# A minibinder against the bacterial ferric uptake regulation protein

Target, the ferric uptake regulation protein: MRTDRWFSDVEEYVKNAGHFRIHDILLLMNQGGLSISRASVYRAIDKLLKSGKIVQVSNGKERYFEYVQEKIHYHFRCKKCGKLLEFFFENIEKAIKESSRKLKIILTDQKLVLEGYCSRCSRVRK

Starting binder: QNRLLNLIKIFIRLIARPGVKVSKENVDFLASKLLGFFELSEKIKEEAKKVLEEAKKAKSEKDLEKLYKKAEKIAKKHAKENGGADIRNAV

Modelled complex:
Amino acid sequence: MRTDRWFSDVEEYVKNAGHFRIHDILLLMNQGGLSISRASVYRAIDKLLKSGKIVQVSNGKERYFEYVQEKIHYHFRCKKCGKLLEFFFENIEKAIKESSRKLKIILTDQKLVLEGYCSRCSRVRK
Amino acid sequence: QNRLLNLIKIFIRLIARPGVKVSKENVDFLASKLLGFFELSEKIKEEAKKVLEEAKKAKSEKDLEKLYKKAEKIAKKHAKENGGADIRNAV
């Protein structure tokens, strides 16, 4: 019977939020005046975790969650300033799928991190 | 696929819900979060802020559709500033 009326709003937010902590959602909802209860956020996160739609990730120092994406997206880290970007290019996703078919492998997880210098840092000595 | 557009639409819907009263300070906070997530220009941030302020007065689905179209323009301007890529800060 009970359907959490906030579940779809929380799910849609986290689908678009990148890496997040639960505290970040609570701060957003409170300081944004969006009238979503703390309990509703925790119930939604628990449901998303149990269904496998979000996973916990780590960058070595902090623990975040992220939504399991239907499309592959890449992370770029600038080696100089530490900037971390997420981006997506469909052509690269197609190449990965084609290669996996040719190799007859099944990809269950794709974690691609590119490193280099961002546009700002590439104008300065690398 | 357009994460900026999707987040603006979500905020529009949440602000426009019956019984929700969002202050100017709340809208400023939401616009600042969008700026931080997507590295918006200040001009685009102000455009998003205006749309979110308009959402406080939305009463019908027609009002929401007008706001969604404005959000689409904002997202297109941002994408154009970033060479057409879907880019977001990861934190």

Every structure and outcome described here was computed, and none has been confirmed by experiment.

## The two helices and the strand

The first design gave the binder leucine in place of Ile15, glutamine in place of Lys33 and tryptophan in place of Asp86. It was predicted to be severely damaging, and no reliable complex emerged. Lys33, on helix 2, had rested against the target's Leu28, while the other two residues had only grazed the target. These sparse contacts did not explain the loss, and the starting binder remained the working design.

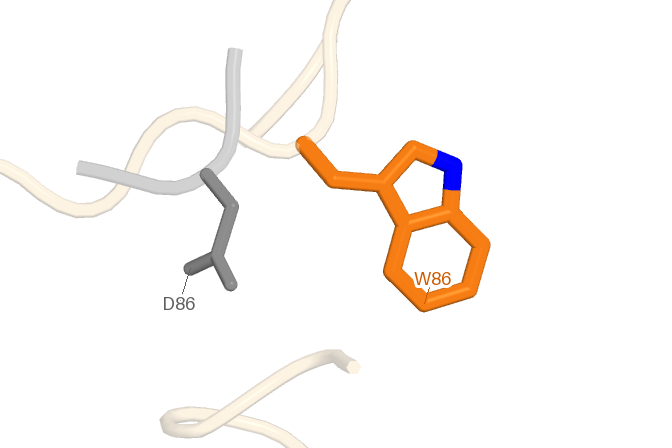
Tryptophan in place of binder Asp86, laid onto the earlier pose, with the old side chain gray, the new one orange and no target residue (blue in the close-ups) near enough to draw. The close-ups each come from a single predicted structure, whose polar contacts are dashed; a bond that most other predictions lack is treated as absent in the text.

Threonine in place of Asn6, with glutamine in place of Leu30, was also predicted to be severely damaging and left the binder's placement uncertain. Asn6, on helix 1, had hydrogen-bonded to the target's Asn16, and Leu30, on helix 2, had covered the target's Leu28, Gly32 and Leu34. A polar amide probably suited that greasy patch poorly, although either mutation could have been responsible.

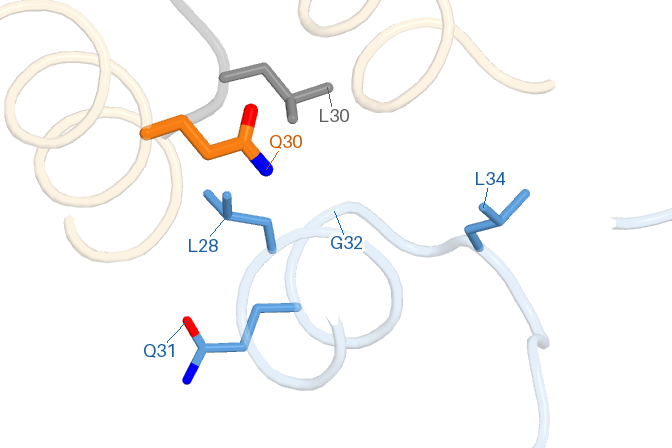
Glutamine in place of binder Leu30, with target Leu28, Gln31, Gly32 and Leu34.

The next design combined leucine in place of Ile15 with alanine in place of Phe29. The prediction was heavy damage, with no dependable pose. The ring of Phe29, on helix 2, had lain against the target's Leu28 and Gln31, a surface that a methyl group could hardly cover. Leu15 had now appeared in two such designs, however, and could not be cleared.

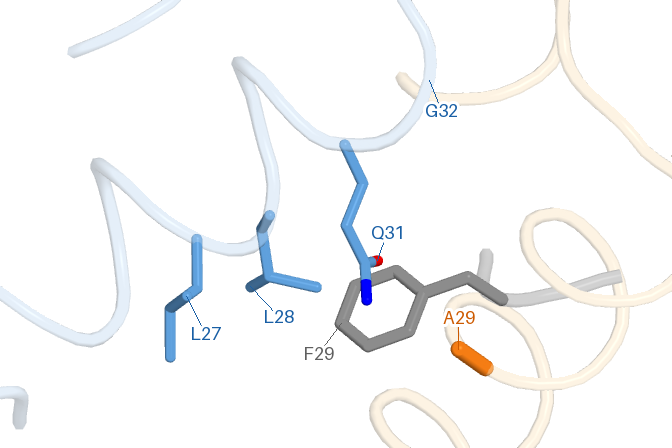
Alanine in place of binder Phe29, with target Leu27, Leu28, Gln31 and Gly32.

Valine in place of Asn6 and tyrosine in place of Arg88 were together predicted to be damaging. Val6 touched the target's Glu12 and Asn16 but could not make the side-chain hydrogen bond. On the binder's strand, Arg88 had held the target's Glu86 through both a backbone hydrogen bond and a salt bridge, whereas Tyr88 made no lasting contact. Binder Arg3 lost its salt bridge to Glu86 as well, so the cost may have come from several polar links.

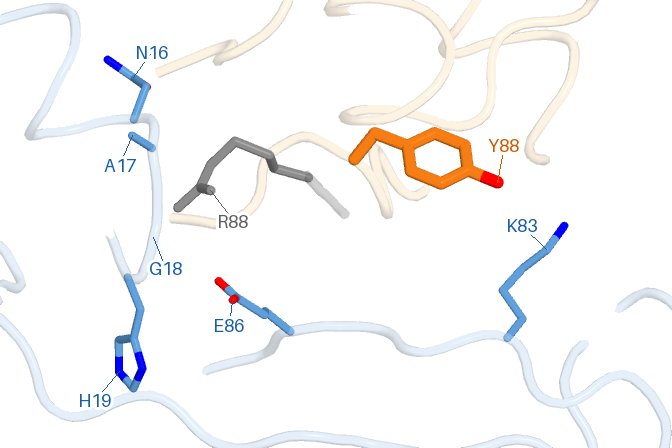
Tyrosine in place of binder Arg88, with target Asn16, Ala17, His19, Lys83 and Glu86.

## From the target's Tyr13 to its Leu34

Methionine in place of Leu7, paired with isoleucine in place of Phe37, was predicted to be advantageous, and this became the working design. Met7, on helix 1, kept leucine's contacts with the target's Tyr13 and Asn16 and added Ala17. Ile37, on helix 2, met Ala17 where the phenylalanine had met Tyr13. Binder Lys33 also left the target's Leu28 for a salt bridge with Asp24. The two aliphatic side chains may have let the helices settle more closely around the small alanine.

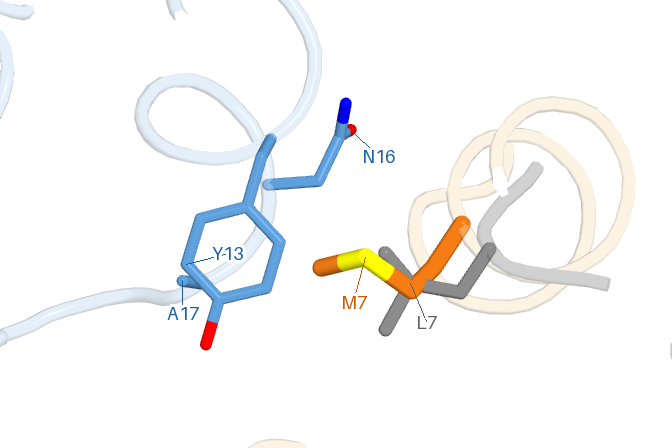
Methionine in place of binder Leu7, with target Tyr13, Asn16 and Ala17.

A design with methionine in place of Leu30 and lysine in place of Ile87 was predicted to be damaging. Met30 touched the target's Gly32 and Leu34, just as leucine had. Ile87 had brushed the target's Glu86 and Phe87, but Lys87 found no regular partner, and binder Arg88 lost a hydrogen bond to the backbone of the target's Asn16. A charge on this part of the strand was plausibly the greater burden.

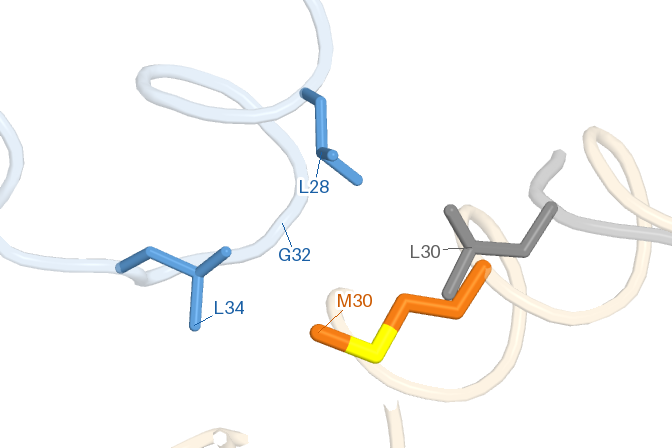
Methionine in place of binder Leu30, with target Leu28, Gly32 and Leu34.

Leucine in place of Met7, with arginine in place of Lys21, was predicted to be tolerated, and the working design stayed as it was. Leu7 now reached the same target residues as methionine: Tyr13, Asn16 and Ala17. Either basic residue at loop position 21 only skimmed the target's Gly33. This near-reversal suggested that the earlier gain had owed more to Ile37 than to Met7.

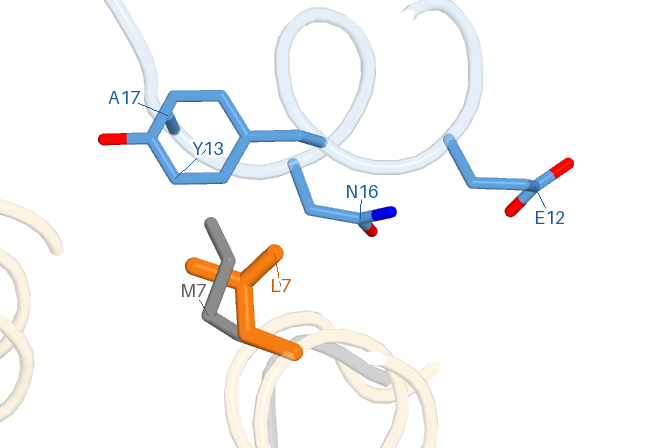
Leucine in place of binder Met7, with target Glu12, Tyr13, Asn16 and Ala17.

Severe damage was predicted for isoleucine in place of Leu14 together with glutamate in place of Val22. On helix 1, Leu14 had bridged the target's Asp9 and Leu34, while Ile14 met Gly32 and Leu34. Glu22 lost valine's faint contact with the target's Gly32 and Gly33. Binder Phe11 also came away from the target's Tyr13 and Leu34, so the branched isoleucine or the new loop charge may have disturbed the surrounding packing.

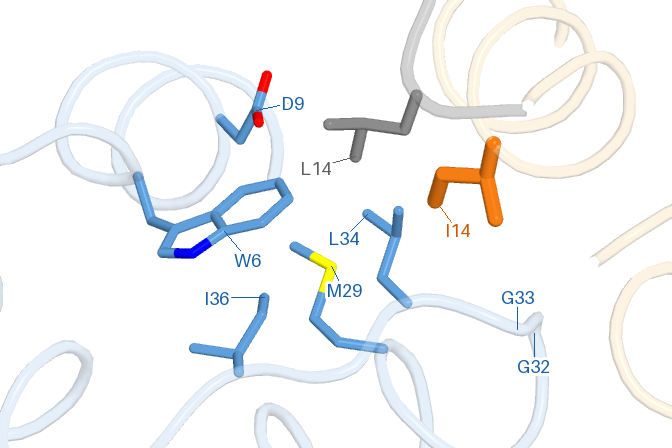
Isoleucine in place of binder Leu14, with target Trp6, Asp9, Met29, Gly32 and Leu34.

## The target's Gly32 loop and the strand edge

Phenylalanine in place of Leu30 and aspartate in place of Ala90 were predicted to be damaging as a pair. Phe30 added the target's Leu28 to its contacts. Asp90, just past the strand, hydrogen-bonded to the target's His75 but lost alanine's backbone bond to Leu84. Regular backbone pairing may have been worth more than the new bond, and a carboxylate was an awkward neighbor for the target's Leu84 and Leu85.

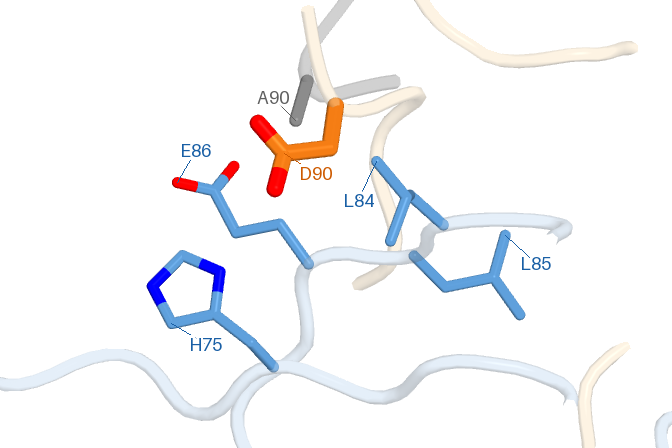
Aspartate in place of binder Ala90, with target His75, Leu84, Leu85 and Glu86.

With asparagine in place of Lys33 and glutamate in place of Asp86, the prediction was essentially neutral, and neither mutation was kept. Asn33 gave up the salt bridge to the target's Asp24 and leaned on Leu28 instead. Glu86 of the binder preserved the backbone hydrogen bond to the target's Phe88. The salt bridge therefore appeared replaceable.

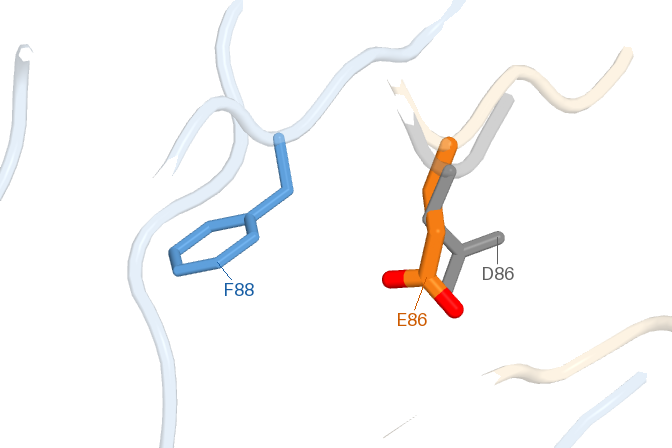
Glutamate in place of binder Asp86, with target Phe88.

Three mutations came next: phenylalanine in place of Val20, tyrosine in place of Leu30 and asparagine in place of Asp86. They were predicted to be advantageous, and all entered the working design. Val20 had scarcely reached the target, but Phe20 spread across its Gln31, Gly32 and Leu34, and binder Lys21 gained a backbone bond to Gly32. Tyr30 moved from the target's Gly32 and Leu34 to Leu28 and Gln31, hydrogen-bonding to the Leu28 backbone, which no nonpolar side chain could do. Asn86 lost the bond to the target's Phe88. The two rings were the likelier source of the gain, since glycine leaves a backbone exposed for flat side chains to cover.

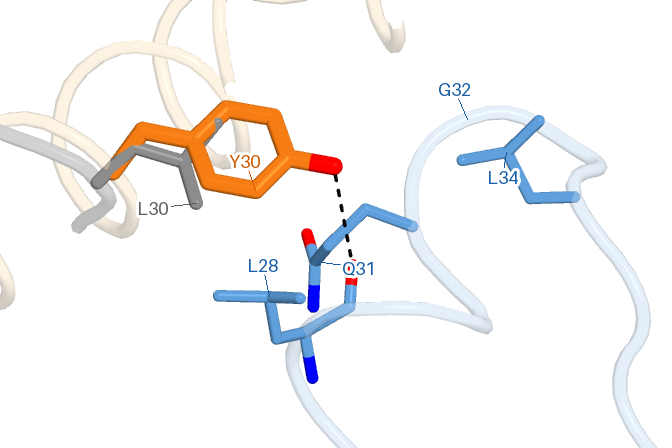
Tyrosine in place of binder Leu30, with target Leu28, Gln31, Gly32 and Leu34.

Valine in place of Ile37, leucine in place of Phe38 and isoleucine in place of Arg88 were predicted to be highly damaging. The shorter Val37 lost the target's Tyr13 and hardly reached Ala17, and Leu38 lost a marginal contact with Asn16. Ile88 kept the backbone bond to the target's Glu86 and touched His73 and Phe87, but shed arginine's polar side-chain links. Binder Met7 also left the target's Ala17, and Ala90 left Leu84, suggesting that both helix packing and strand pairing had loosened.

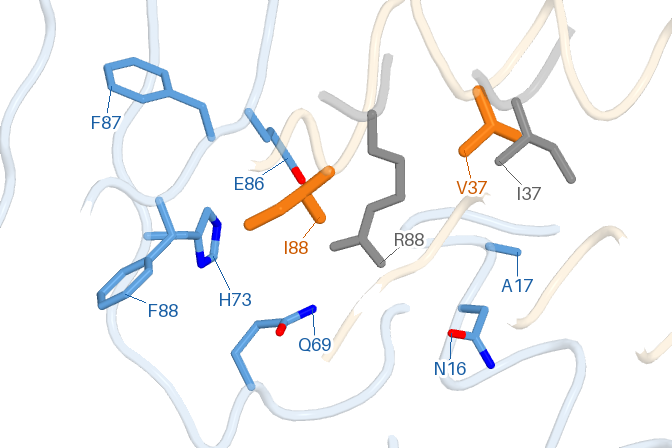
Isoleucine in place of binder Arg88 and valine in place of Ile37, with target Asn16, Ala17, His73, Glu86 and Phe87.

Histidine in place of Arg17, with tyrosine in place of Phe20, was likewise predicted to be severely damaging. In the binder's loop, His17 hydrogen-bonded to the target's Arg5 but lacked arginine's salt bridge to Asp9. Tyr20 touched the target's Trp6, Met29, Gly32 and Leu34 and bonded to the Leu28 backbone, while binder Leu14 lost Leu34. The new contacts apparently did not make up for the missing charge pair or the displaced packing.

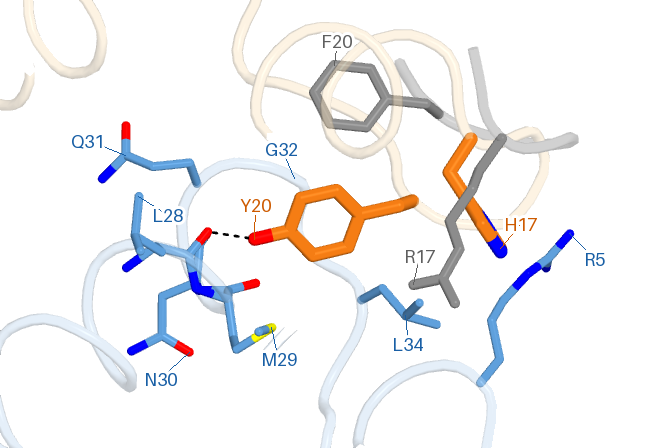
Tyrosine in place of binder Phe20 and histidine in place of Arg17, with target Arg5, Leu28, Met29, Gly32 and Leu34.

Another design carried lysine in place of Phe20, glutamate in place of Lys21 and tyrosine in place of Phe29, and was predicted to be damaging. Lys20 formed backbone contacts with the target's Asn30, Gly32 and Gly33 but no longer covered Leu34. Glu21 lost the backbone bond to Gly32. Tyr29 retained phenylalanine's contacts with the target's Leu27, Leu28 and Gln31, which pointed to the loop mutations as the probable cause.

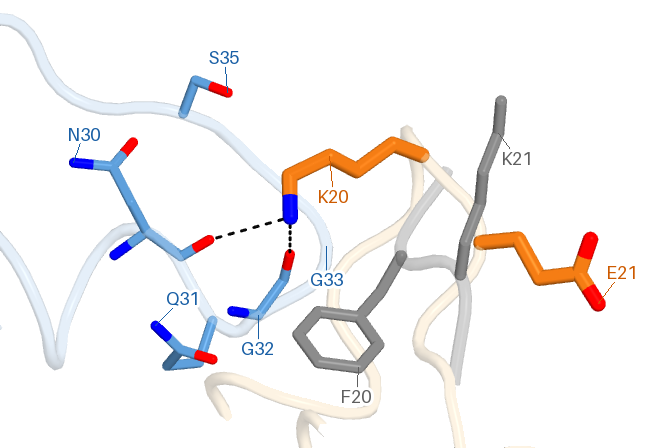
Lysine in place of binder Phe20 and glutamate in place of Lys21, with the old binder laid onto the new pose beside target Asn30, Gln31, Gly32, Gly33 and Ser35.

## Helix 1 and its neighbors

Threonine in place of Phe11, leucine in place of Phe29 and aspartate in place of Asn89 were predicted to be severely damaging, yielding no trustworthy complex. Both rings had pressed on the target's Leu28, and Asn89 had lain against its Leu85. Shrinking both rings while setting a charge beside a leucine probably weakened two nonpolar sites at once.

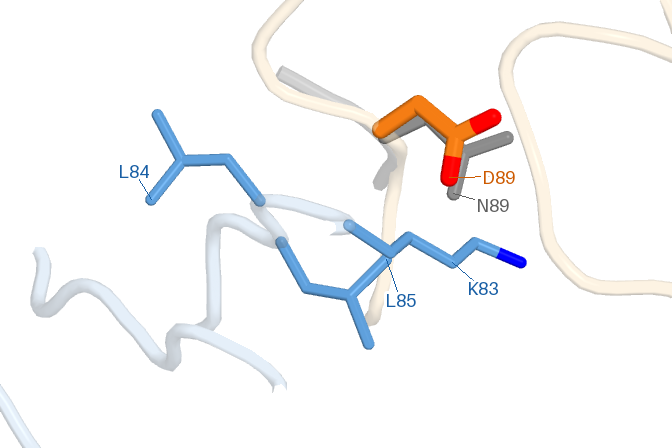
Aspartate in place of binder Asn89, with target Lys83, Leu84 and Leu85.

The prediction for tryptophan in place of Met7 and isoleucine in place of Tyr30 was also severe damage, with the pose unresolved. The site formed by the target's Tyr13, Asn16 and Ala17 had accepted leucine and methionine but may have lacked room for an indole. Isoleucine, for its part, could not supply tyrosine's hydrogen bond to the target's Leu28.

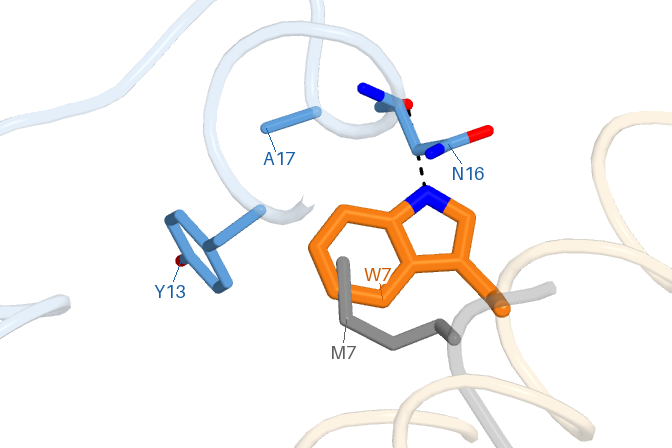
Tryptophan in place of binder Met7, with target Tyr13, Asn16 and Ala17.

Phenylalanine in place of Ile10, with asparagine in place of Arg88, was predicted to be advantageous, and both joined the working design. Ile10 had touched only the target's Glu12, whereas Phe10 also reached Asp9, Tyr13 and Met29. Asn88 kept just the backbone bond to the target's Glu86, so arginine's salt bridge was evidently dispensable here. The broader ring contact offered the readier explanation, though the mutations were not separated.

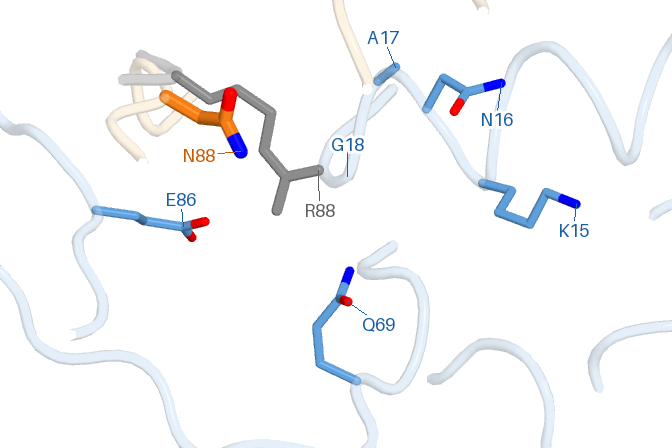
Asparagine in place of binder Arg88, with target Lys15, Asn16, Ala17, Gln69 and Glu86.

Tryptophan in place of Arg3 and leucine in place of Phe10 were predicted to be damaging. Near the start of helix 1, Trp3 kept contact with the target's Asn16 and added Glu86 and Phe87, but lost a hydrogen bond to Gln69. Leu10 fell short of the target's Met29, and binder Arg13 lost its salt bridge to Glu12. The result was consistent with a preference for a ring at position 10, though Trp3 may have shared the cost.

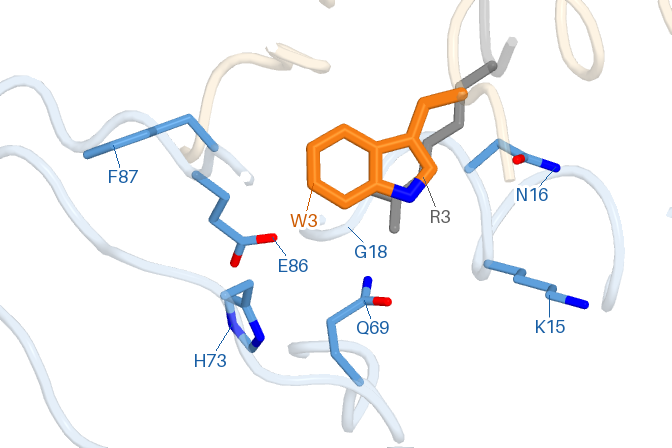
Tryptophan in place of binder Arg3, with target Asn16, Gln69, His73, Glu86 and Phe87.

## The whole interface

The best design overall carried Met7, Phe10, Phe20, Tyr30, Ile37, Asn86 and Asn88. It was predicted to be a large improvement on the start, and its interface was modelled with confidence.

Final binder: QNRLLNMIKFFIRLIARPGFKVSKENVDFYASKLLGIFELSEKIKEEAKKVLEEAKKAKSEKDLEKLYKKAEKIAKKHAKENGGANINNAV

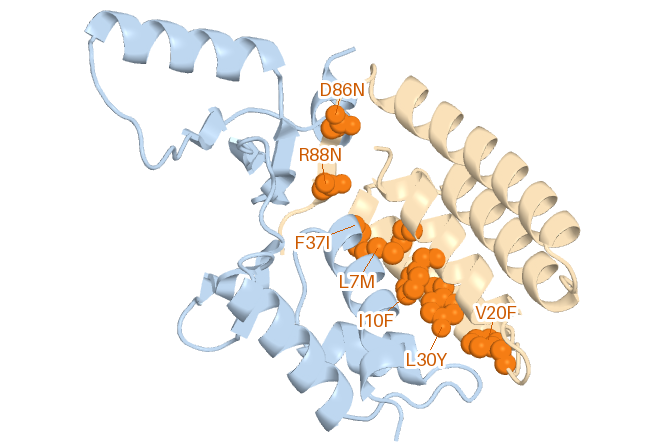
The final complex, with the target pale blue, the binder pale orange and the side chains that differ from the start as orange spheres.

Although the mutations were always tested in groups, the predictions favored a broad, largely aromatic face. Binder Phe10 reached the target's Tyr13 and Met29, while Phe11, Phe29 and Tyr30 gathered around its Leu28, with the tyrosine adding a hydrogen bond. Binder Phe20 and Leu14 covered the target's Leu34, and Phe20 also lay over Gly32. Near the target's Ala17, medium aliphatic side chains were preferred: methionine or leucine at binder position 7 and isoleucine at 37.

Among polar contacts, the predictions favored keeping binder Arg17 against the target's Asp9 and Asn6 against Asn16. They also favored backbone pairing from binder positions 21, 88 and 90 to the target's Gly32, Glu86 and Leu84. The salt bridges from binder positions 33 and 88 appeared optional.

The changes to avoid, on the same predictions, were smaller side chains at binder positions 10, 11 and 29, valine at 37, tryptophan at 7, large hydrophobic residues at 88, and new charges at 20, 22, 87, 89 or 90.